# Redesigning a minibinder against an alcohol dehydrogenase-like domain

The target was an alcohol dehydrogenase-like N-terminal domain-containing protein from sordariomyceta.

Target sequence: MSTQRNHDGLVLVGARVPYEVRKFPTVSPTGDEIRVNVKWTASTPLDLHQADGGLLVEYPMRTGSTGAGIVVEVGPDVKHFKIGDRVFGFAHQKPEWKTHQEYATAPEWVFGKVR

Starting binder: SVMEEILEIVAEAKEKGYTVNEYEEEDEDGSFGFVAVIDKDFDIVQLYTYNDDEIIPHDVDELAEEI

Structure prediction before any mutation:
Amino acid sequence: MSTQRNHDGLVLVGARVPYEVRKFPTVSPTGDEIRVNVKWTASTPLDLHQADGGLLVEYPMRTGSTGAGIVVEVGPDVKHFKIGDRVFGFAHQKPEWKTHQEYATAPEWVFGKVR
Amino acid sequence: SVMEEILEIVAEAKEKGYTVNEYEEEDEDGSFGFVAVIDKDFDIVQLYTYNDDEIIPHDVDELAEEI
């Protein structure tokens, strides 16, 4: 039986409007992906550019390029991380990689362990 | 300059066999970036943030405690 879980994330819906909180699928990691419960994020200049309607925008969009947290799930090809590892990474290429949401799912090479 | 120093940090880390994960943003007001030096076990051994004016080393142990 397959059960879809969802989580909260910030979304930009247009230039110069307030962020919204929406539900997004908590994707299961495949391949070399890990799922991270995000505990810390940074606000960056790119976040401001996207909110103001600059380059690299396609609304609606999730945001957050850096973050730290705890690994809660690993895909079948993951070699270097396990559940419970504390990690930090920066990635921004896909919506599910973004860090202004409860769970970020991205390839393991995005992250390093924080001990 | 900051950029020259960052390039030296990255080059030295790579020469010593570390993986270096780099992230940089740039806008009209300047640059902002991260550098993570990562060992063979995927542990972050050095973490820096930087802008046009300074490079800030971060204590990875302190970051771990905040998570």

Every structure and binding effect described here is a computational prediction rather than a measurement.

## Trial 1: Phe42Gly

Phe42Gly was predicted to reduce affinity sharply compared with the reference, meaning the best design so far, here the starting binder. In a binder loop, Phe42 had rested against the target's His80 and Phe81 and made a backbone hydrogen bond with its Lys113. Glycine kept that bond, and the binder's Asp43 gained a salt bridge to Lys113, but the ring contacts vanished. The backbone bond apparently could not make up for the missing ring.

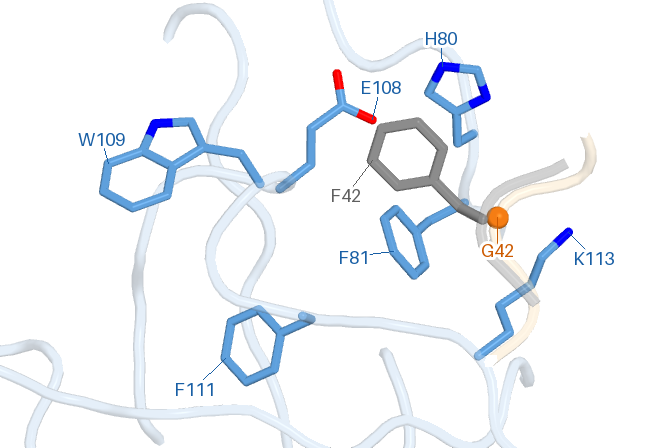
Phe42Gly near the target's His80, Phe81 and Lys113, with the old side chain in gray, the new residue in orange and target residues in blue. Here and below, any dashes link polar atoms that lie close in one sampled model; the text follows the consensus of the predictions, so the two can differ.

## Trial 2: Phe42Gly/Leu47Phe

Relative to the reference, Phe42Gly/Leu47Phe made a far poorer predicted binder. Leu47, on the binder's third strand, had touched the target's Phe88, but this variant could not be placed reliably on the target. Since the glycine was already very costly alone, all that can be said of Phe47 is that it did not rescue the design.

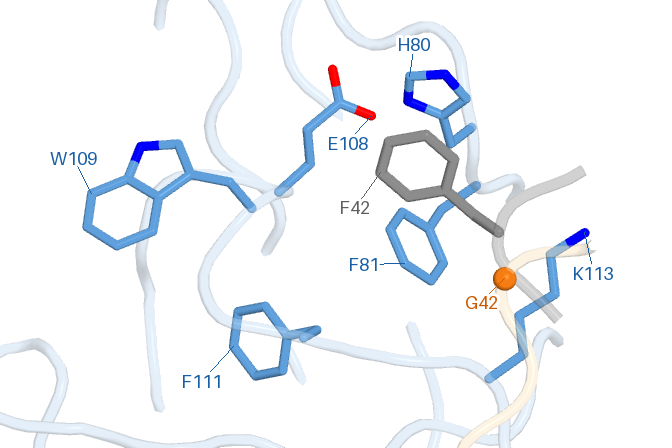
Phe42Gly beside the target's His80, Phe81 and Lys113.

## Trial 3: Leu63Tyr

The Leu63Tyr variant was predicted to bind much more weakly than the reference. From the binder's second helix, Leu63 had reached the target's Phe88 and Val114. Tyrosine kept Phe88 but traded Val114 for Trp40. A long, flat ring with a polar tip may fit this greasy spot less well than leucine does.

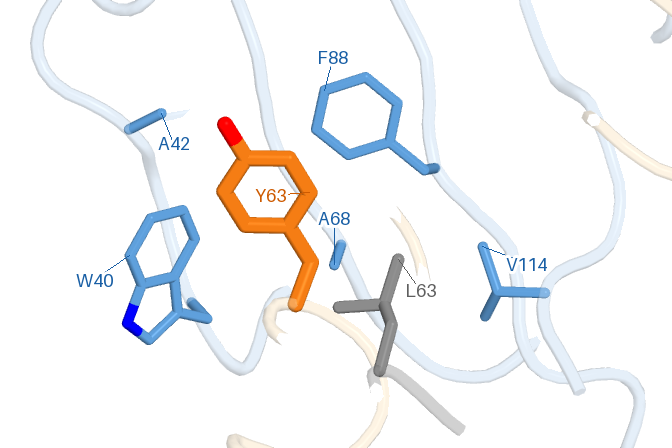
Leu63Tyr among the target's Trp40, Phe88 and Val114.

## Trial 4: Asp43Trp/Val60Arg

Asp43Trp/Val60Arg came out as affinity-reducing in the predictions. Tryptophan in the binder's loop lay against the target's Lys113, Val114 and Arg115, but gave up aspartate's salt bridge to Arg115. On the second helix, Arg60 left the target's Val114 for Arg115, bringing like charges together. The binder's Leu63, Ala64 and Ile67 also lost contacts. Either replacement could have been responsible.

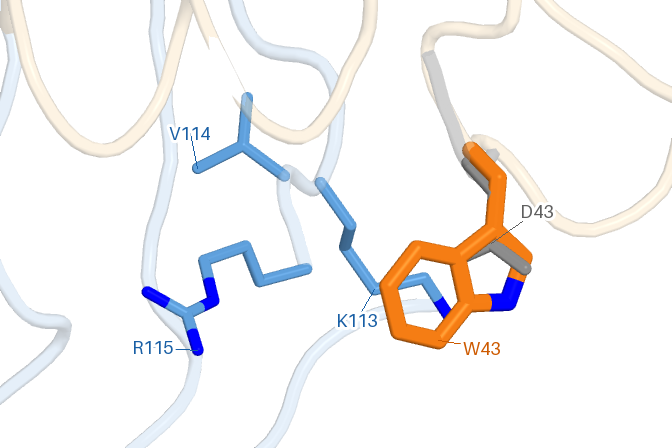
Asp43Trp next to the target's Lys113, Val114 and Arg115.

## Trial 5: Asp41Thr/Glu65Arg

Compared with the reference, Asp41Thr/Glu65Arg gave a roughly equivalent predicted binder and was not carried forward. The binder's loop residue 41 bonded to the target's Lys113 through its backbone, which threonine did just as aspartate had. Its residue 65, on the second helix, had no lasting target contact with either charge. Neither side chain seemed to matter much, although the binder's Leu63 did lose touch with the target's Val114.

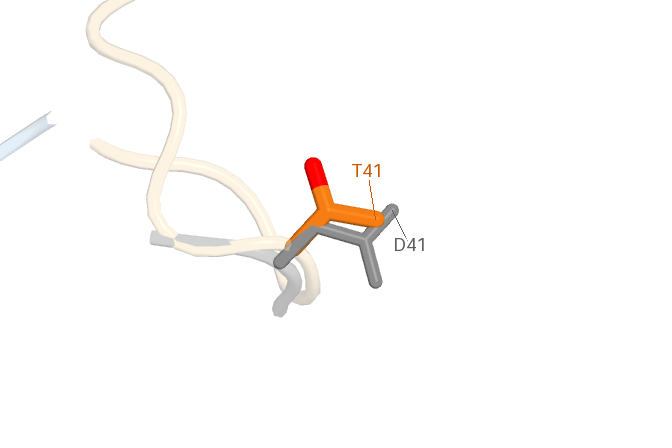
Asp41Thr, with no target residue close enough to be drawn.

## Trial 6: Asn21Phe

The Asn21Phe variant was a far weaker predicted binder than the reference. Asn21, on the binder's first strand, had touched the target's Phe90 and hydrogen-bonded to the backbone of its Trp109. With phenylalanine, no dependable binding arrangement emerged. Despite the aromatic neighbors, the site probably needs a side chain that can supply that bond.

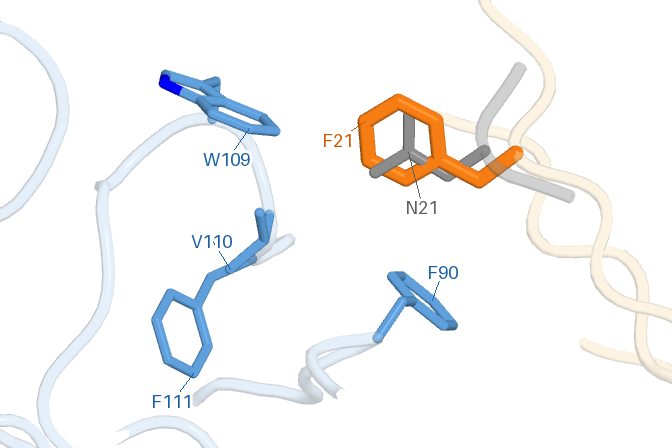
Asn21Phe near the target's Phe90, Trp109 and Phe111.

## Trial 7: Glu25Ala/Ala36Ile

The predictions classed Glu25Ala/Ala36Ile as strongly affinity-reducing. Glu25, on the binder's first strand, had hydrogen-bonded to the target's Thr44 and Leu46 backbone while touching Pro45 and Leu46. Alanine kept none of this. On the second strand, Ile36 met the target's Phe88, whereas Ala36 had met Phe90. The binder's Asn21 also lost the target's Phe90, and its Tyr23 lost Ser65. Both missing bonds and added bulk may have unsettled the sheet.

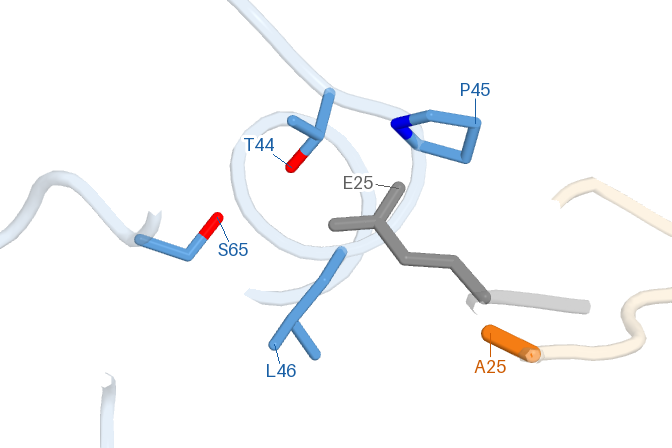
Glu25Ala facing the target's Thr44, Pro45, Leu46 and Ser65.

## Trial 8: Asn21Trp/Leu63Met

Against the reference, Asn21Trp/Leu63Met was expected to be a much poorer binder. Its position on the target was too uncertain to show what replaced Asn21's bond to the target's Trp109, or Leu63's contacts with the target's Phe88 and Val114. The result echoed the earlier ring at binder position 21, but methionine's share could not be separated out.

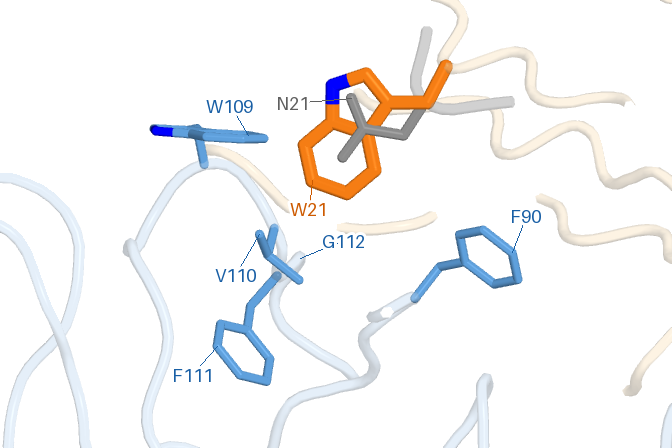
Asn21Trp beside the target's Phe90, Trp109 and Phe111.

## Trial 9: Glu25Tyr/Ala64Leu

The Glu25Tyr/Ala64Leu variant was modelled as binding far more weakly than the reference. Tyrosine displaced the carboxylate that had bonded to the target's Thr44 and Leu46. Leucine enlarged a second-helix residue that had sat against the target's Val114 and Arg115, with a backbone hydrogen bond to Arg86. No trustworthy complex resulted, so crowding at either site remained only a possibility.

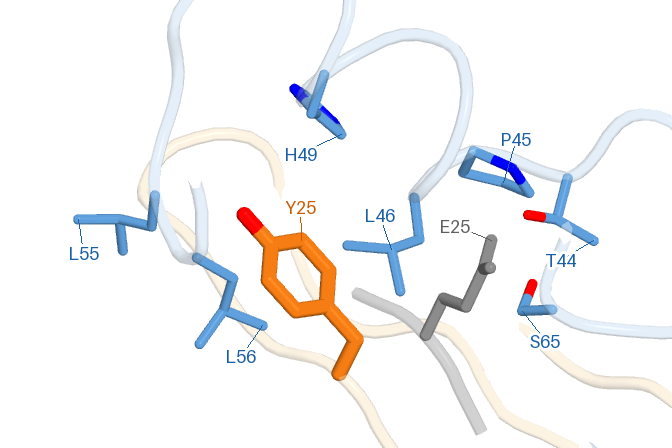
Glu25Tyr near the target's Thr44, Pro45, Leu46 and His49.

## Trial 10: Phe34Met

Phe34Met was predicted to enhance affinity and became the reference. On the binder's second strand, methionine touched the same target residues as phenylalanine had: Thr66, Phe88 and Phe90. The contacts therefore did not explain the gain. A flexible hydrophobic chain may simply settle against the target's rings more comfortably than another rigid ring.

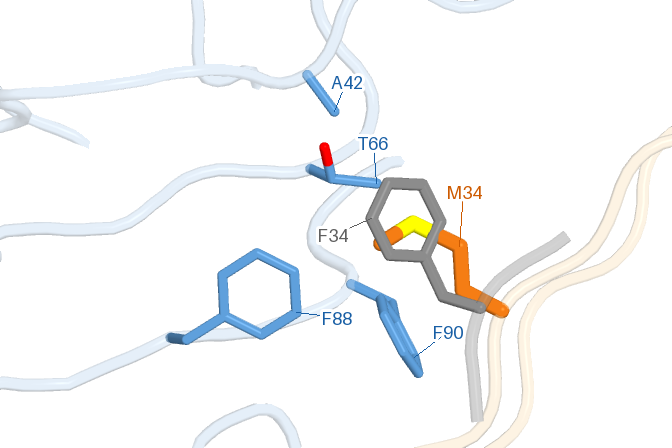
Phe34Met against the target's Thr66, Phe88 and Phe90.

## Trial 11: Asp27Tyr/Phe42Tyr

Relative to the reference, Asp27Tyr/Phe42Tyr made a better predicted binder, and both replacements were carried forward. On the binder's first strand, Asp27 had contacted only the target's His49, including a hydrogen bond. Tyrosine spread across the target's Pro45, Leu46, His49 and Leu55 and bonded to the Leu46 backbone instead. Tyr42 preserved phenylalanine's contacts with the target's His80, Phe81 and Lys113.

Elsewhere, the binder's Tyr23 gained the target's Thr66, while its Glu25 lost Pro45. The wider hydrophobic coverage at position 27 was a plausible source of the gain, but neither replacement was tested alone.

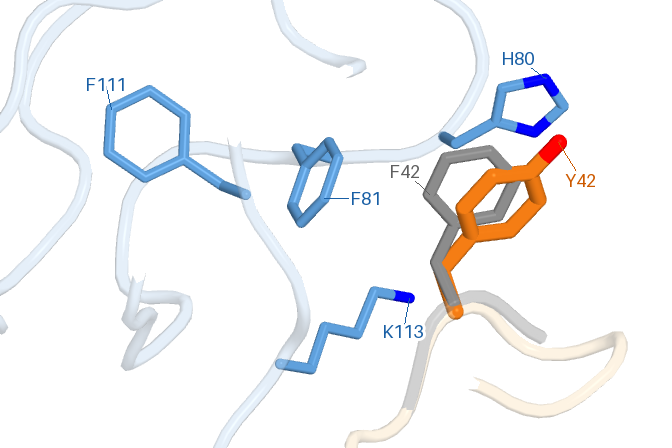
Phe42Tyr alongside the target's His80, Phe81 and Lys113.

## Trial 12: Tyr27Arg/Phe32Met

The Tyr27Arg/Phe32Met variant was a weaker predicted binder than the reference. Of tyrosine's target partners, Arg27 retained only Pro45, and the backbone bond to Leu46 disappeared. On the binder's second strand, Met32 kept the target's Pro45 but lost its Thr44. The binder's Tyr23 and Glu25 also shed hydrogen bonds. This patch seemed to prefer aromatic coverage, though the two rings were removed together.

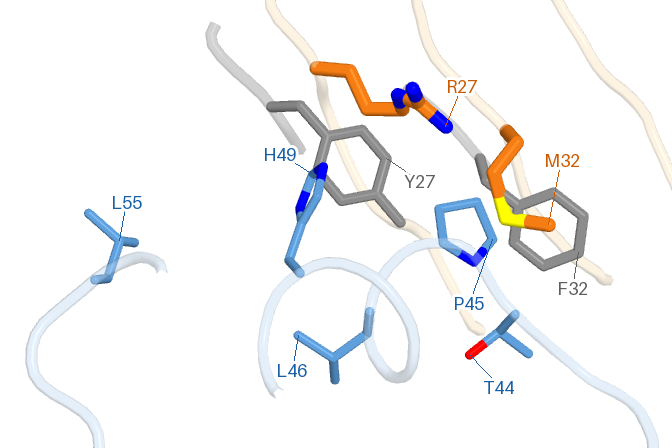
Tyr27Arg/Phe32Met around the target's Thr44, Pro45, Leu46, His49 and Leu55.

## Trial 13: Ala64Leu

On its own, Ala64Leu was classed as strongly reducing predicted affinity. Leucine still touched the target's Val114 and Arg115, but the backbone bond to Arg86 was gone. Nearby, the binder's Val60, Leu63 and Ile67 lost the target's Val114, Phe88 and Lys39, respectively. The larger side chain probably wedged the helix away from the surface, which could also have contributed to the result in trial 9.

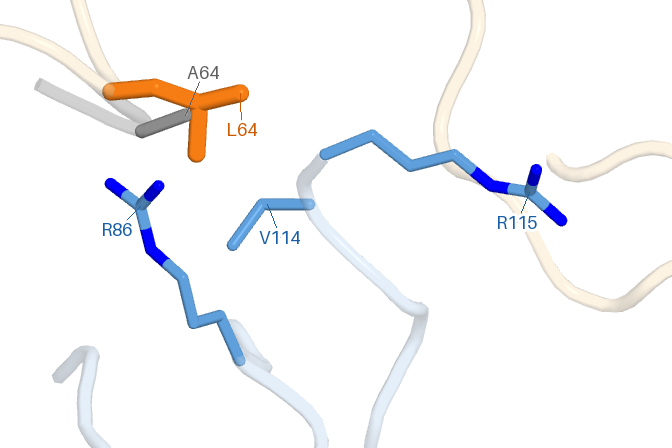
Ala64Leu next to the target's Arg86, Val114 and Arg115.

## Trial 14: Asp43Leu

Compared with the reference, Asp43Leu gave a poorer predicted binder. Like tryptophan before it, leucine touched the target's Lys113, Val114 and Arg115 but could not form the salt bridge to Arg115. The binder's Asp41 lost its backbone bond to Lys113, and its Tyr23 and Val60 lost contacts too. Beside these positive target residues, a negative charge appeared more valuable than extra hydrophobic surface.

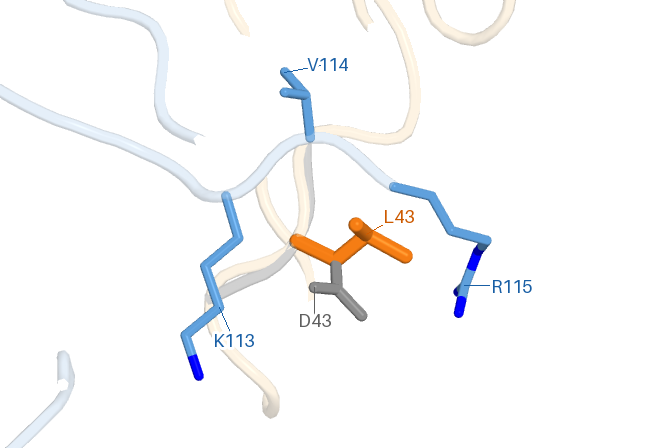
Asp43Leu beside the target's Lys113, Val114 and Arg115.

## Trial 15: Tyr23Trp

The Tyr23Trp variant was expected to bind more weakly than the reference. Tyr23, on the binder's first strand, had touched the target's Ser65, Thr66, Phe90 and His92, with a hydrogen bond to Ser65. Tryptophan bonded to His92 instead, left Thr66 and extended to the target's Thr44 and Leu46. The binder's Glu25 lost its hydrogen bonds to those same residues, suggesting that the larger ring intruded on its neighbor's site.

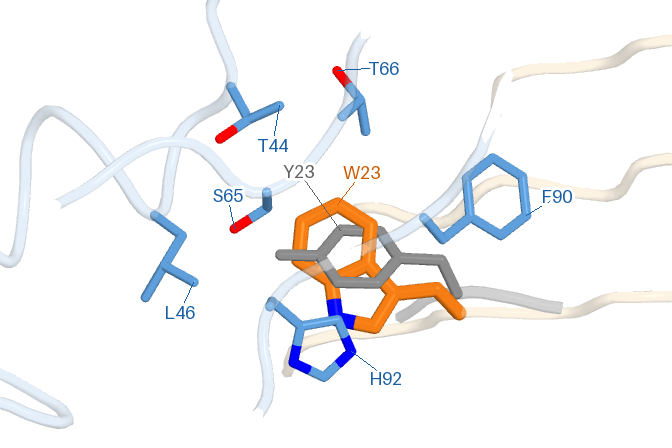
Tyr23Trp among the target's Thr44, Leu46, Ser65, Phe90 and His92.

## Trial 16: Glu25Leu

Glu25Leu fell on the affinity-reducing side of the predictions. Leucine still lay against the target's Leu46, but could not hydrogen-bond to its backbone or to Thr44. The binder's Tyr23 and Ile67 also lost contact with the target's Thr66 and Val114, respectively. This single replacement suggested that glutamate's polar tip mattered, beyond the space its side chain filled.

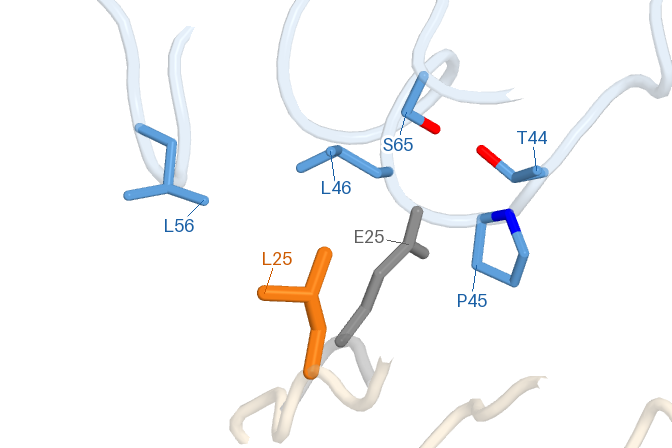
Glu25Leu facing the target's Thr44, Pro45 and Leu46.

## Trial 17: Tyr23Leu/Glu66Gln

Against the reference, Tyr23Leu/Glu66Gln made a better predicted binder, and it became the new reference. Leu23 kept only the target's Phe90, giving up Ser65, Thr66 and His92. On the binder's second helix, Glu66 had only grazed the target's Trp40, whereas Gln66 rested against it and added a backbone hydrogen bond. The binder's Met34 lost the target's Thr66, and its Ile67 lost Val114.

A neutral amide may suit Trp40 better, or a smaller residue 23 may relieve crowding. Neither could be credited separately, but tyrosine's bond to the target's Ser65 was evidently dispensable in this combination.

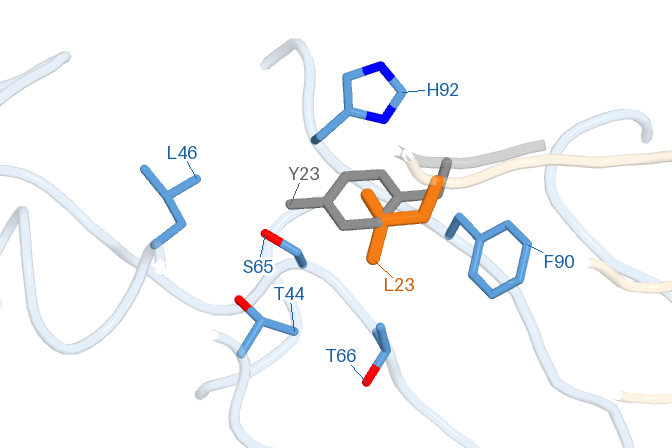
Tyr23Leu near the target's Ser65, Thr66, Phe90 and His92.

## Trial 18: Asp29Tyr/Val60Pro

The Asp29Tyr/Val60Pro variant was computed to be a weaker binder than the reference. The binder's loop residue 29 had no persistent target contact before or after. Pro60 only brushed the target's Val114, where valine had sat firmly, and proline can also distort a helix. The binder's Tyr27 lost the target's Leu55 and its bond to Leu46. New contacts from the binder's Glu25 to the target's Ser65, and from its Ile44 to Val114, apparently did not compensate. Either replacement may have contributed.

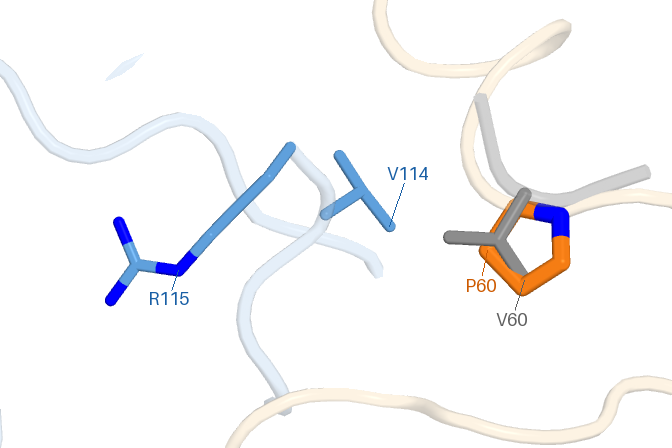
Val60Pro next to the target's Val114 and Arg115.

## Trial 19: Asn21Ile/Glu25Thr

Asn21Ile/Glu25Thr was predicted to reduce affinity greatly and was set aside. Ile21 touched the target's Phe90 and Phe111 but lost the bond to the Trp109 backbone. Thr25 touched the target's Leu46 but, probably being too short, made neither of glutamate's hydrogen bonds. The binder's Ile38, Tyr42 and Ile67 gained contacts, while its Val60 lost one. As in earlier trials at positions 21 and 25, the original polar bonds seemed hard to replace.

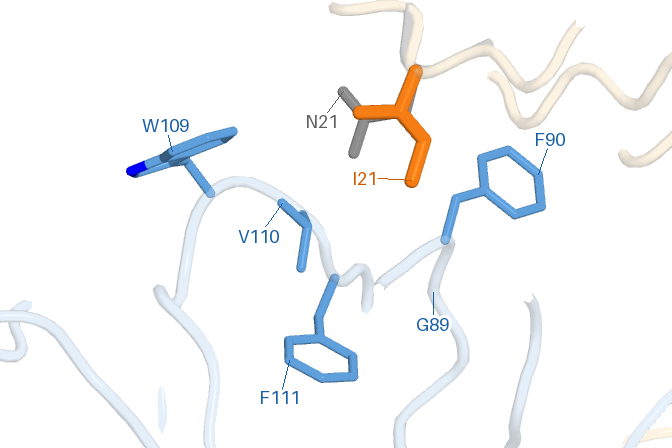
Asn21Ile beside the target's Phe90, Trp109 and Phe111.

## The final design

The best design came from trial 17 and carried Tyr23Leu/Asp27Tyr/Phe34Met/Phe42Tyr/Glu66Gln. It was predicted to bind far better than the starting binder, with a confidently modelled interface.

Final binder: SVMEEILEIVAEAKEKGYTVNELEEEYEDGSFGMVAVIDKDYDIVQLYTYNDDEIIPHDVDELAEQI

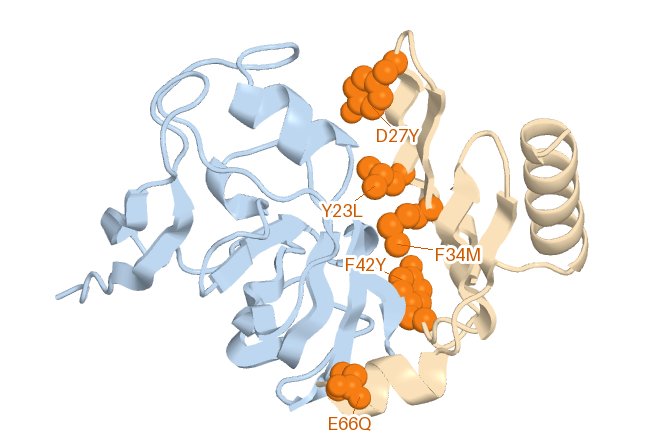
The whole final complex, with the target in pale blue, the binder in pale orange and the side chains that differ from the start as orange spheres.

## What this target wants from a binder

The predictions favored a hydrophobic center over the target's Phe88 and Phe90, supplied by the binder's Leu23, Met34, Ala36, Ile44, Leu47 and Leu63. Methionine outperformed phenylalanine at position 34, while larger rings at 23 and 63 fared worse.

Around that center, they favored specific polar partners on the binder: Asn21 for the target's Trp109 backbone, Glu25 for its Thr44 and Leu46 backbone, and Asp43 for its Arg115. Every variant that replaced one of these lost predicted affinity.

Aromatic binder residues suited other patches, with Tyr27 and Phe32 around the target's Pro45 and a ring at position 42 against its His80 and Phe81. The evidence for 27 and 32 came only from paired replacements, as did that for Gln66 beside the target's Trp40.

Along the binder's second helix, the predictions favored Val60 and a small Ala64 against the target's Val114. Above all, they argued against stripping the ring from binder position 42, adding bulk at 64, or trading the polar anchors for hydrophobic contact.